Fitting a helical minibinder to a SnoaL-like domain

A binder that lies across a beta sheet has to cover greasy side chains while also accommodating the charges and exposed loop backbone around them. This site, on a SnoaL-like domain-containing protein from Hyphomicrobiales, posed that problem for a 79-residue minibinder.

Target sequence: MPKFSKKQWITDYLAALSKMAVGDTLSVFLHPQIEQVEFPNALTKQKTTRDLAAMLQGAEAGRKVLQGQSFEIVNYMEDDQNGALAEVIWTGKLAVPIGSLQPGDEMKAHFAWVFEFKEQKIFRQRNYDCFEPF

Starting binder: SSRERLFDEMERLIDRYAERMGGDSGRMFVRVARIMLESLRQYYYANDGRIPEEDLDEFRSSVRLLRRFARSEERQRRR

This is the structural model for those sequences.
């Protein structure tokens, strides 16, 4: 039987996010007791901690702000236990105006996302998001 | 200020680990660590120059884990 791959799991998770996944299509990657921490960034001005329900609500809200998005892994690292980290280039095509950008314009960011796994699901996620100027 | 010294300490930590690693692992580490540091700099400006000590400790821990991850990834690639 194939061994559990943290890298494949994260790759599939980011692919689901790129397709604007919500509900069960998204939650299958996430531990029921997940804690996500988003550090402040250009779009989220205060450190925000989310449980599973809040993450799913955020994915729903994202469909109202974005026409589409993509997550491209450009670096990946893991330990021999439960930890992993991905460097991701994010691109979002806006559905609403943000700053000087208009609907249809693209926003770009560089993410460093740190993961902890439990029971073969993402149990903790820490987001360090650095947006290109807009 | 103590915040400028802290950012200097963080940059020196990143540089020390990258130098010790060298090669592809060092480059991967620097790229990711600088994203984390830039995120913290944006936090600093957004928080009127204040970052809770707890968040600074979390950042330091994340950088140390990043170093461990980069070394582990290099060993796996060399097989």
């Amino acid at each position: 039987m194939p061994k559990f791959s943290k890298k494949q799991w994260i790759t599939d998770y980011l692919a689901a996010l790129s397709k604007m996944a919500v509900g069960d299509t998204l939650s299958v990657f996430l531990h029921p007791q997940i804690e996500q921490v988003e550090f402040p960034n250009a779009l989220t001005k205060q450190k925000t901690t989310r449980d599973l329900a809040a993450m799913l609500q955020g994915a729903e809200a994202g469909r109202k702000v974005l026409q589409g998005q993509s997550f491209e892994i450009v670096n990946y690292m893991e330990d021999d236990q439960n930890g992993a980290l991905a460097e991701v280039i994010w691109t979002g095509k806006l559905a609403v105006p943000i700053g000087s950008l208009q609907p249809g314009d693209e926003m770009k960011a560089h993410f460093a996302w740190v993961f902890e796994f439990k029971e073969q699901k993402i149990f903790r996620q820490r987001n360090y998001d650095c947006f290109e100027p807009f | 200020s103590s915040r400028e010294r802290l950012f200097d300490e963080m940059e020196r930590l990143i540089d020390r680990y990258a130098e010790r690693m060298g090669g592809d692992s060092g480059r991967m580490f620097v790229r990711v660590a600088r994203i984390m540091l830039e995120s913290l700099r944006q936090y600093y400006y957004a928080n009127d120059g204040r970052i809770p000590e707890e968040d600074l400790d979390e950042f330091r821990s994340s950088v140390r884990l990043l170093r461990r991850f980069a070394r582990s990834e290099e060993r796996q690639r060399r097989r």

The binder's second and third helices faced the target's M77, L85, A112 and Y128, with the charged target residues K47, E87 and R126 nearby. Each mutant was made from the working design, the best so far, and compared with it. All structures and binding outcomes here were computational estimates, and none was measured. Substitutions always refer to the binder, and target residues are identified as such.

Mutant 1 combined R31K and E73Q. R31, in helix 2, formed a salt bridge with target E87, and E73, in helix 3, rested on target M77. Predicted binding was unchanged, and the starting design was retained. Q73 still lay against the methionine, while K31 only grazed target N75 and E87. That salt bridge therefore seemed dispensable, at least with a positive side chain still in place.

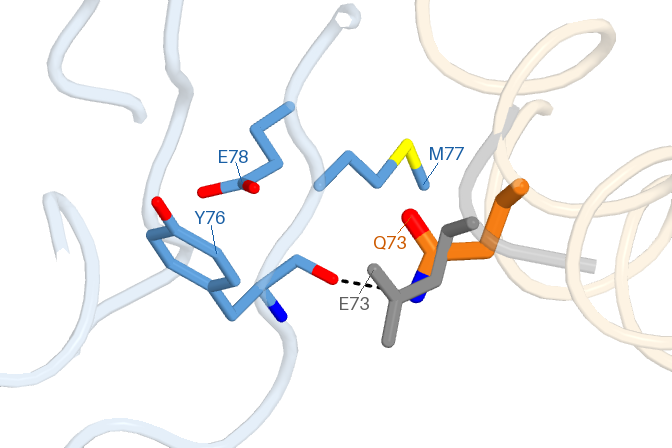
E73Q is shown near target Y76, M77 and E78, with the old side chain gray, the new one orange and target residues blue. These views use one predicted model apiece and draw its polar contacts as dashes; a bond that most other predictions lack is treated as absent in the text.

Mutant 2 paired R31L with E58D, altering both the partner of target E87 and a helix 3 glutamate that bridged target K47 and R126. The pair was predicted to be severely damaging and was dropped. No reliable bound arrangement emerged, so there were no new contacts to interpret. Leucine removed a charge and aspartate shortened a reach, but this mutant could not separate their effects.

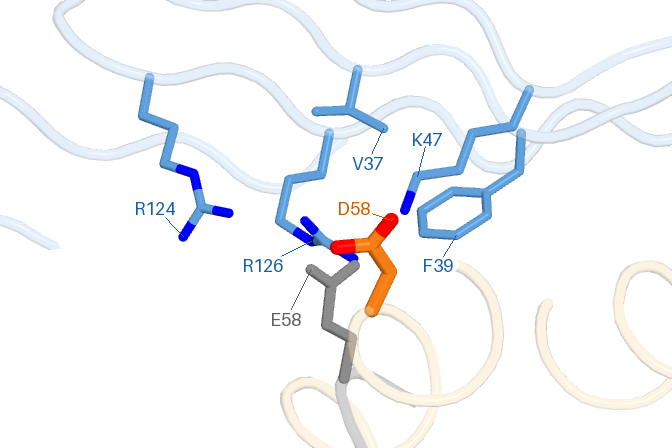
E58D is laid onto the earlier design's pose, near target F39, K47, R124 and R126.

Mutant 3 introduced M28I and S39N in helix 2, where M28 touched target N75 and M77, and S39 touched target Y128. Predicted binding improved, and this became the working design. I28 kept the methionine's partners. N39 stayed against the tyrosine and added hydrogen bonds to the backbone of target P40 and D129. An amide suits exposed backbone because it can both donate and accept hydrogen bonds, although I28 may also have contributed.

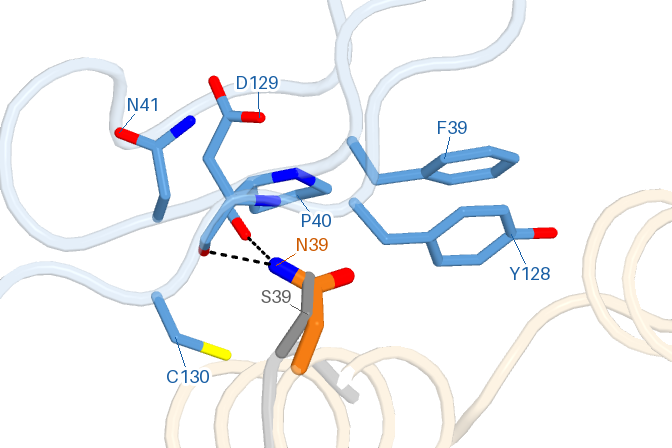
S39N is shown with target P40, Y128 and D129.

Mutant 4 placed two tryptophans in helix 2, through M36W and Y43W. M36 had contacted target A112 and Y128, and Y43 had lain on target P40. The combination was predicted to be harmful and was discarded. W36 reached target V114 and hydrogen-bonded to target Y128, while W43 touched target F39 as well as the proline. These contacts did not explain the decline, though the large rings may have been hard to accommodate.

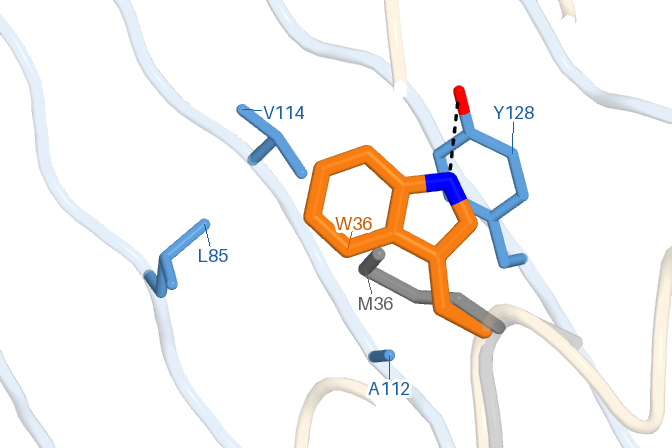
M36W is shown among target L85, A112, V114 and Y128.

Mutant 5 carried M36V and R68K. M36 lay against target A112 and Y128, and R68, in helix 3, formed a salt bridge with target D79. The substitutions were predicted to be tolerated but were not kept. V36 retained only the tyrosine contact, and K68 scarcely reached the aspartate. Binder F59 newly touched target F39 and Y128, which may have offset those losses.

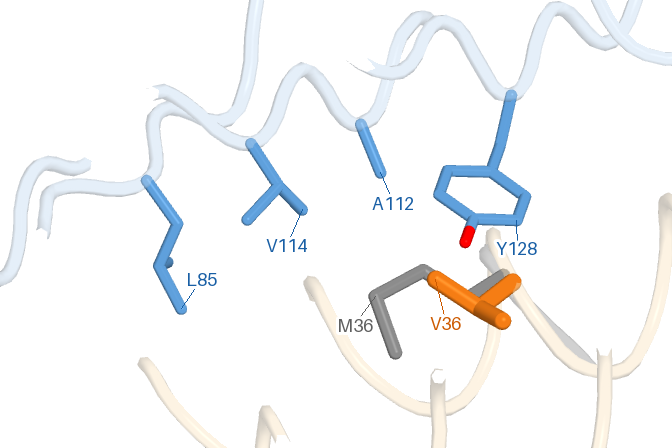
M36V is shown beside target A112, V114 and Y128.

Mutant 6 joined N39M to F69K. N39 held the backbone of target P40 and D129, while F69, in helix 3, covered target M77, E78, D79, A84 and L85. Predicted binding was sharply reduced, and the working design stood. M39 fitted against target N41 and Y128 through C130 but made no hydrogen bonds. K69 touched only target M77. Losing a polar anchor and putting a charge on a largely nonpolar patch could each have been costly.

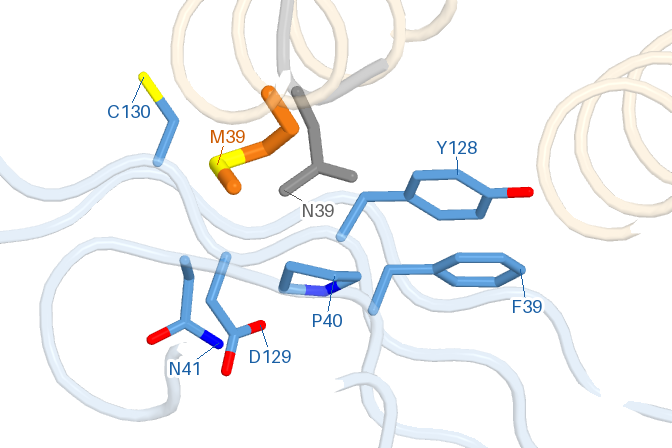
N39M is shown with target P40, N41, Y128, D129 and C130.

Mutant 7 made the single substitution E38L, at a helix 2 position that leaned on target C130. It was predicted to be harmless, with no gain to carry forward. Leucine touched the same cysteine, suggesting that this contact needed some side-chain bulk but no particular charge.

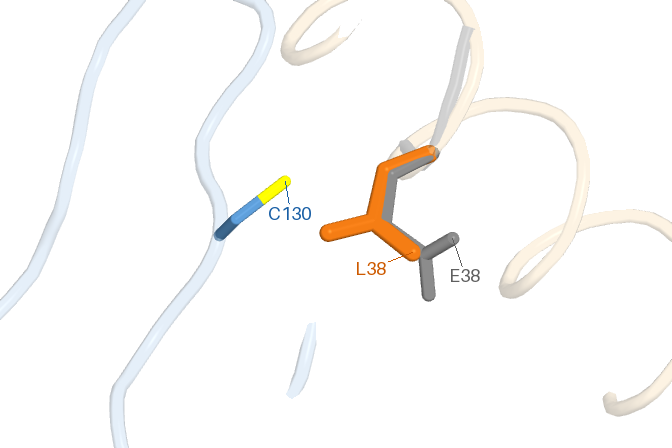
E38L is shown next to target C130.

Mutant 8 tested S62D in helix 3. In the working design, the serine only brushed target V114, R126 and Y128. The substitution was predicted to be advantageous and was adopted. D62 formed a salt bridge with target R126 and a hydrogen bond with target Y128, while binder E58 gave up a salt bridge to target R124. Because it came alone, the aspartate could be credited, probably for presenting one carboxylate to both a positive charge and a hydroxyl.

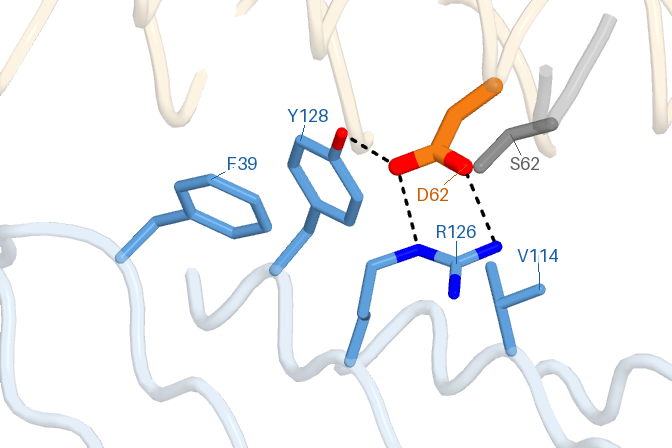
S62D is shown with target V114, R126 and Y128.

Mutant 9 contained only Y43N, replacing the ring that sat on target P40. Predicted binding stayed about level, so tyrosine remained. N43 touched target P40 and N41 and hydrogen-bonded to the proline's backbone. The new polar contact may have made up for the lost aromatic surface.

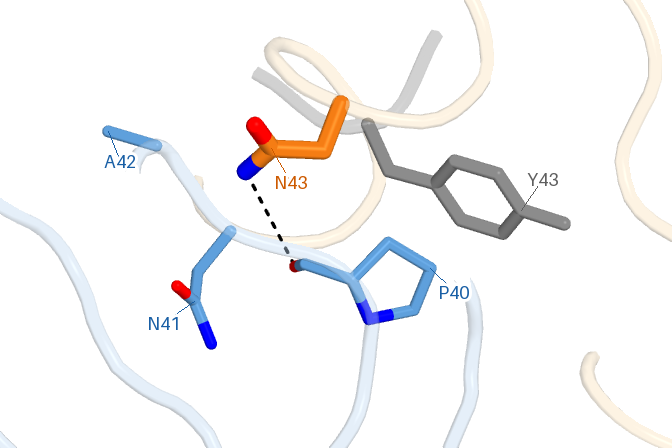
Y43N is shown beside target P40, N41 and A42.

Mutant 10 changed just the asparagine that bonded to the backbone of target P40 and D129, through N39H. This was predicted to be harmful, and asparagine stayed. Histidine kept the bond to target P40 and touched target F39, but lost both the bond to target D129 and the contact with target Y128. Binder I35 also slipped off target F111 and A112. Polarity alone apparently was not enough, and the compact amide probably fitted the gap better.

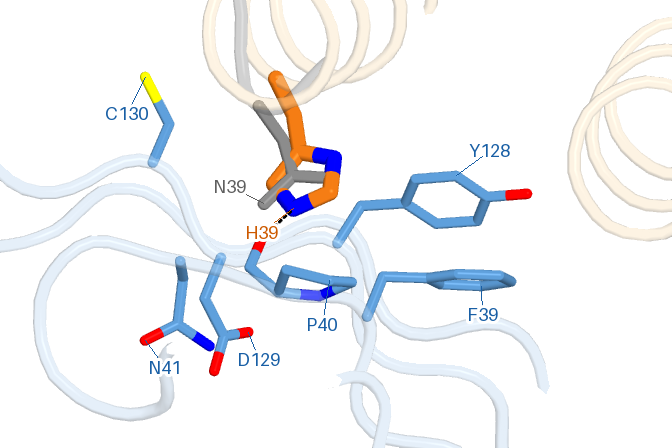
N39H is shown with target F39, P40, Y128 and D129.

Mutant 11 combined Y43F and F69I. Y43 rested on target P40, and F69 spanned target M77 through D79 and G83 through L85. The pair was predicted to be helpful, and both substitutions entered the working design. F43 extended across target P40, N41 and A42, while I69 preserved the phenylalanine's contacts. Binder L65 and L66 now reached target V114, and binder V32 reached target A112. The smaller residue at 69 may have let the helices settle closer, but neither substitution was tested alone.

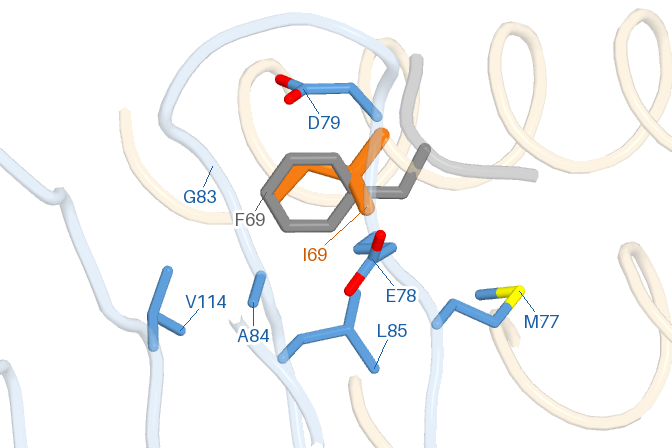
F69I is shown against target M77, E78, D79, G83, A84 and L85.

Mutant 12 brought S25Y and F43K into helix 2. S25 hardly touched target M77, whereas F43 covered target P40 through A42. Predicted binding fell, and neither was retained. Y25 did lie against the methionine, but K43 held only the proline, and binder D55 lost its salt bridge to target K47. A flexible, charged lysine may have suited this loop poorly, though the tyrosine could share the blame.

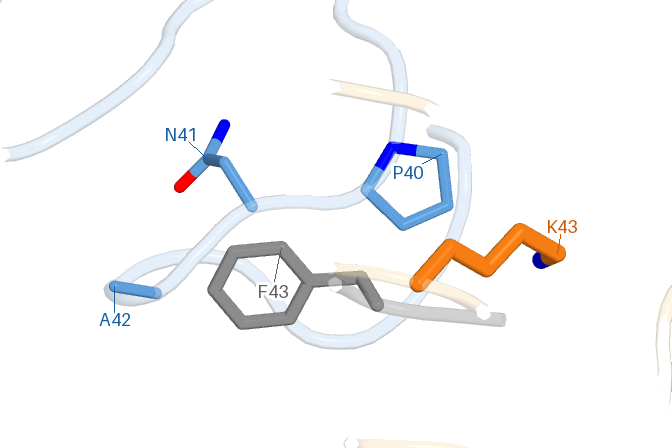
F43K is shown beside target P40, N41 and A42.

Mutant 13 added a single carbon with V32I, where the helix 2 valine sat on target L85 and A112. Even this small change was predicted to be damaging, so valine was kept. I32 touched target L85 and E87 but left the alanine, and binder L65 and L66 lost target V114. The extra bulk plausibly propped the binder away from the sheet.

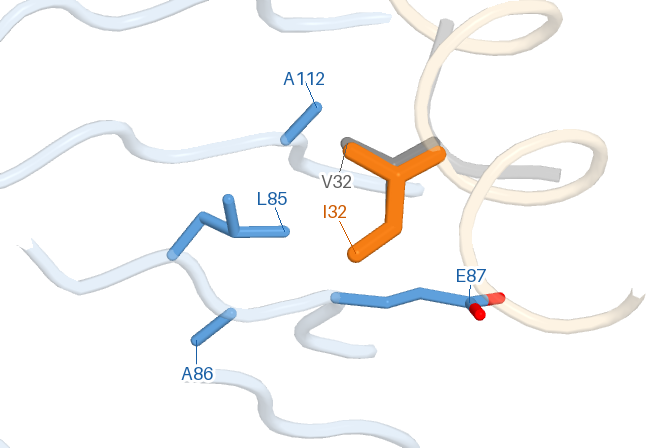
V32I is shown among target L85, E87 and A112.

Mutant 14 paired N39L with I69V, replacing the amide bonded to target P40 and D129 and the isoleucine spread over the strands carrying target M77 and L85. Predicted binding was reduced, leaving the working design in place. L39 made broad contact but, like methionine before it, no hydrogen bonds. V69 fell short of target G83 and A84. Either loss could have accounted for the result.

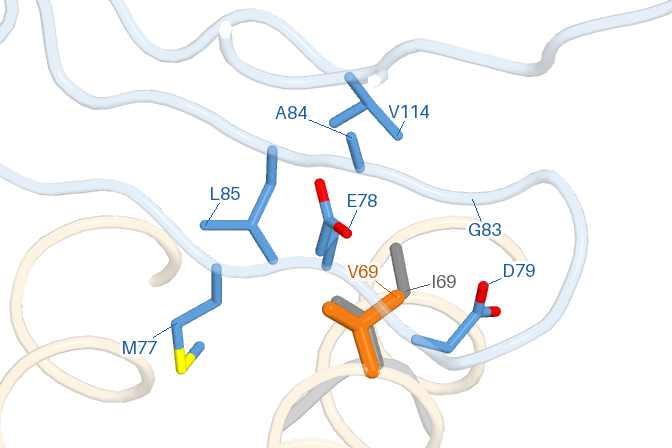
I69V is shown with target M77, G83, A84 and L85.

Mutant 15 introduced M36Y and L66W. M36 touched target Y128, and L66, in helix 3, lay on target L85 and V114. Together they were predicted to be very harmful and were set aside. Both rings kept the old partners without gaining any, and binder L65 lost target V114. The contacts alone did not account for so large a drop, but crowding at the center of the interface was a reasonable suspicion.

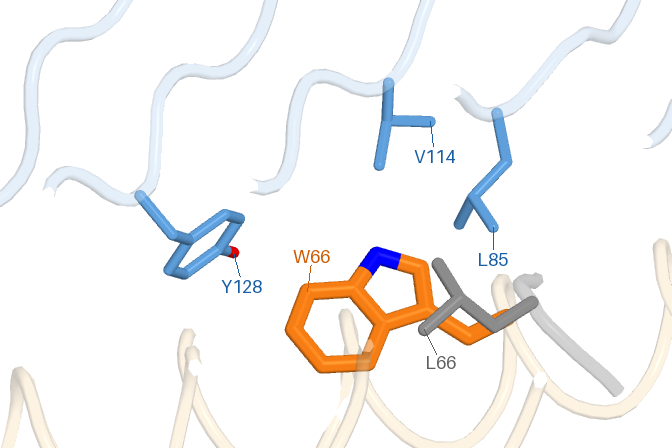
L66W is shown against target L85, V114 and Y128.

Mutant 16 shortened two side chains with I35V and E58D. I35, in helix 2, contacted target E87, H110 and A112, and E58 bridged target K47 and R126. Predicted binding was essentially unchanged, and the pair was not adopted. V35 exchanged target E87 for F111, while D58 kept both salt bridges and touched target F39. This cast suspicion on R31L in mutant 2, although the surrounding sequence had changed since then.

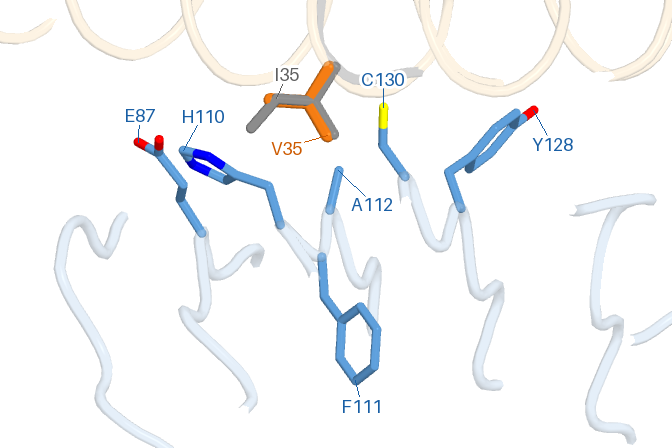
I35V is shown with target E87, H110, F111 and A112.

Mutant 17 tried I35M alone, again replacing the isoleucine on target E87, H110 and A112. It was predicted to be tolerated, and the working design stayed as it was. Methionine left the glutamate and covered target H110 through A112 and C130, while binder N39 lost target Y128 and binder V32 lost target A112. The position seemed to accept several nonpolar shapes, with gains and losses roughly balancing.

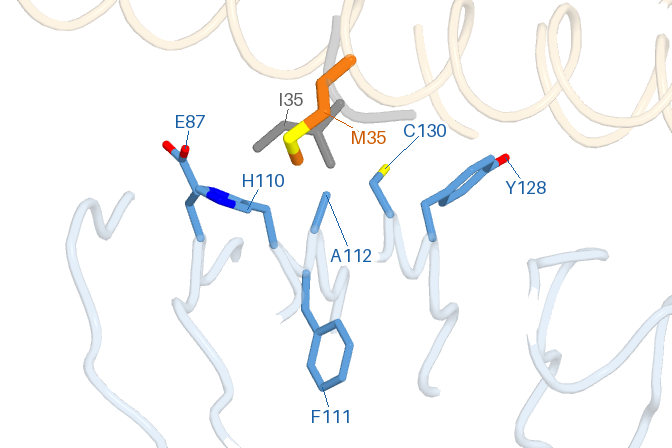
I35M is shown with target H110, F111, A112 and C130.

The best design overall was mutant 11, which carried M28I, S39N, Y43F, S62D and F69I. Its modelled interface was confident, and its predicted binding was greatly improved over the start.

Final binder: SSRERLFDEMERLIDRYAERMGGDSGRIFVRVARIMLENLRQFYYANDGRIPEEDLDEFRSDVRLLRRIARSEERQRRR

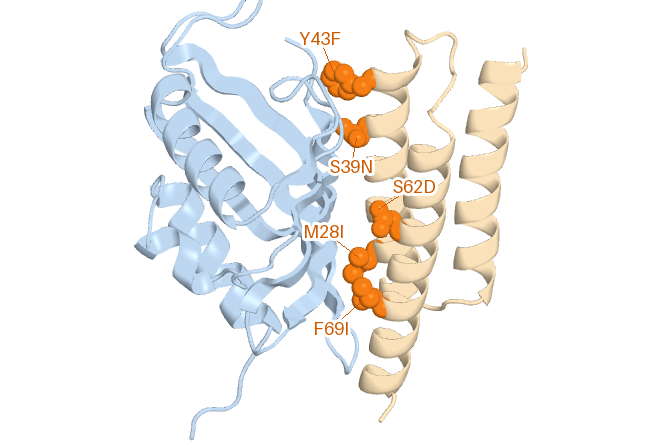
The whole final complex is shown with the target pale blue, the binder pale orange and the side chains that differ from the start as orange spheres.

The predictions favored a close-fitting nonpolar center. Binder I28 and I69 covered the region around target M77, while binder V32, L65 and L66 met target L85, A112 and V114. Valine was preferred to isoleucine at binder position 32, whereas position 35 accepted valine, isoleucine or methionine. Mutants with large aromatics at 36 or 66, or with lysine or valine at 69, fared worse, though each also carried another substitution.

Around that center, the predictions favored precisely placed polar groups: asparagine at binder position 39 for the backbone of target P40 and D129, and aspartate at 62 for target R126 and Y128. Histidine, leucine and methionine at 39 all appeared in poorer mutants. An acid at binder position 58 paired with target K47 and R126, and keeping a positive residue at 31, near target E87, looked prudent. At 43, phenylalanine covered the target's P40 loop in the best design, while tryptophan and lysine, each tried only in a pair, looked best avoided.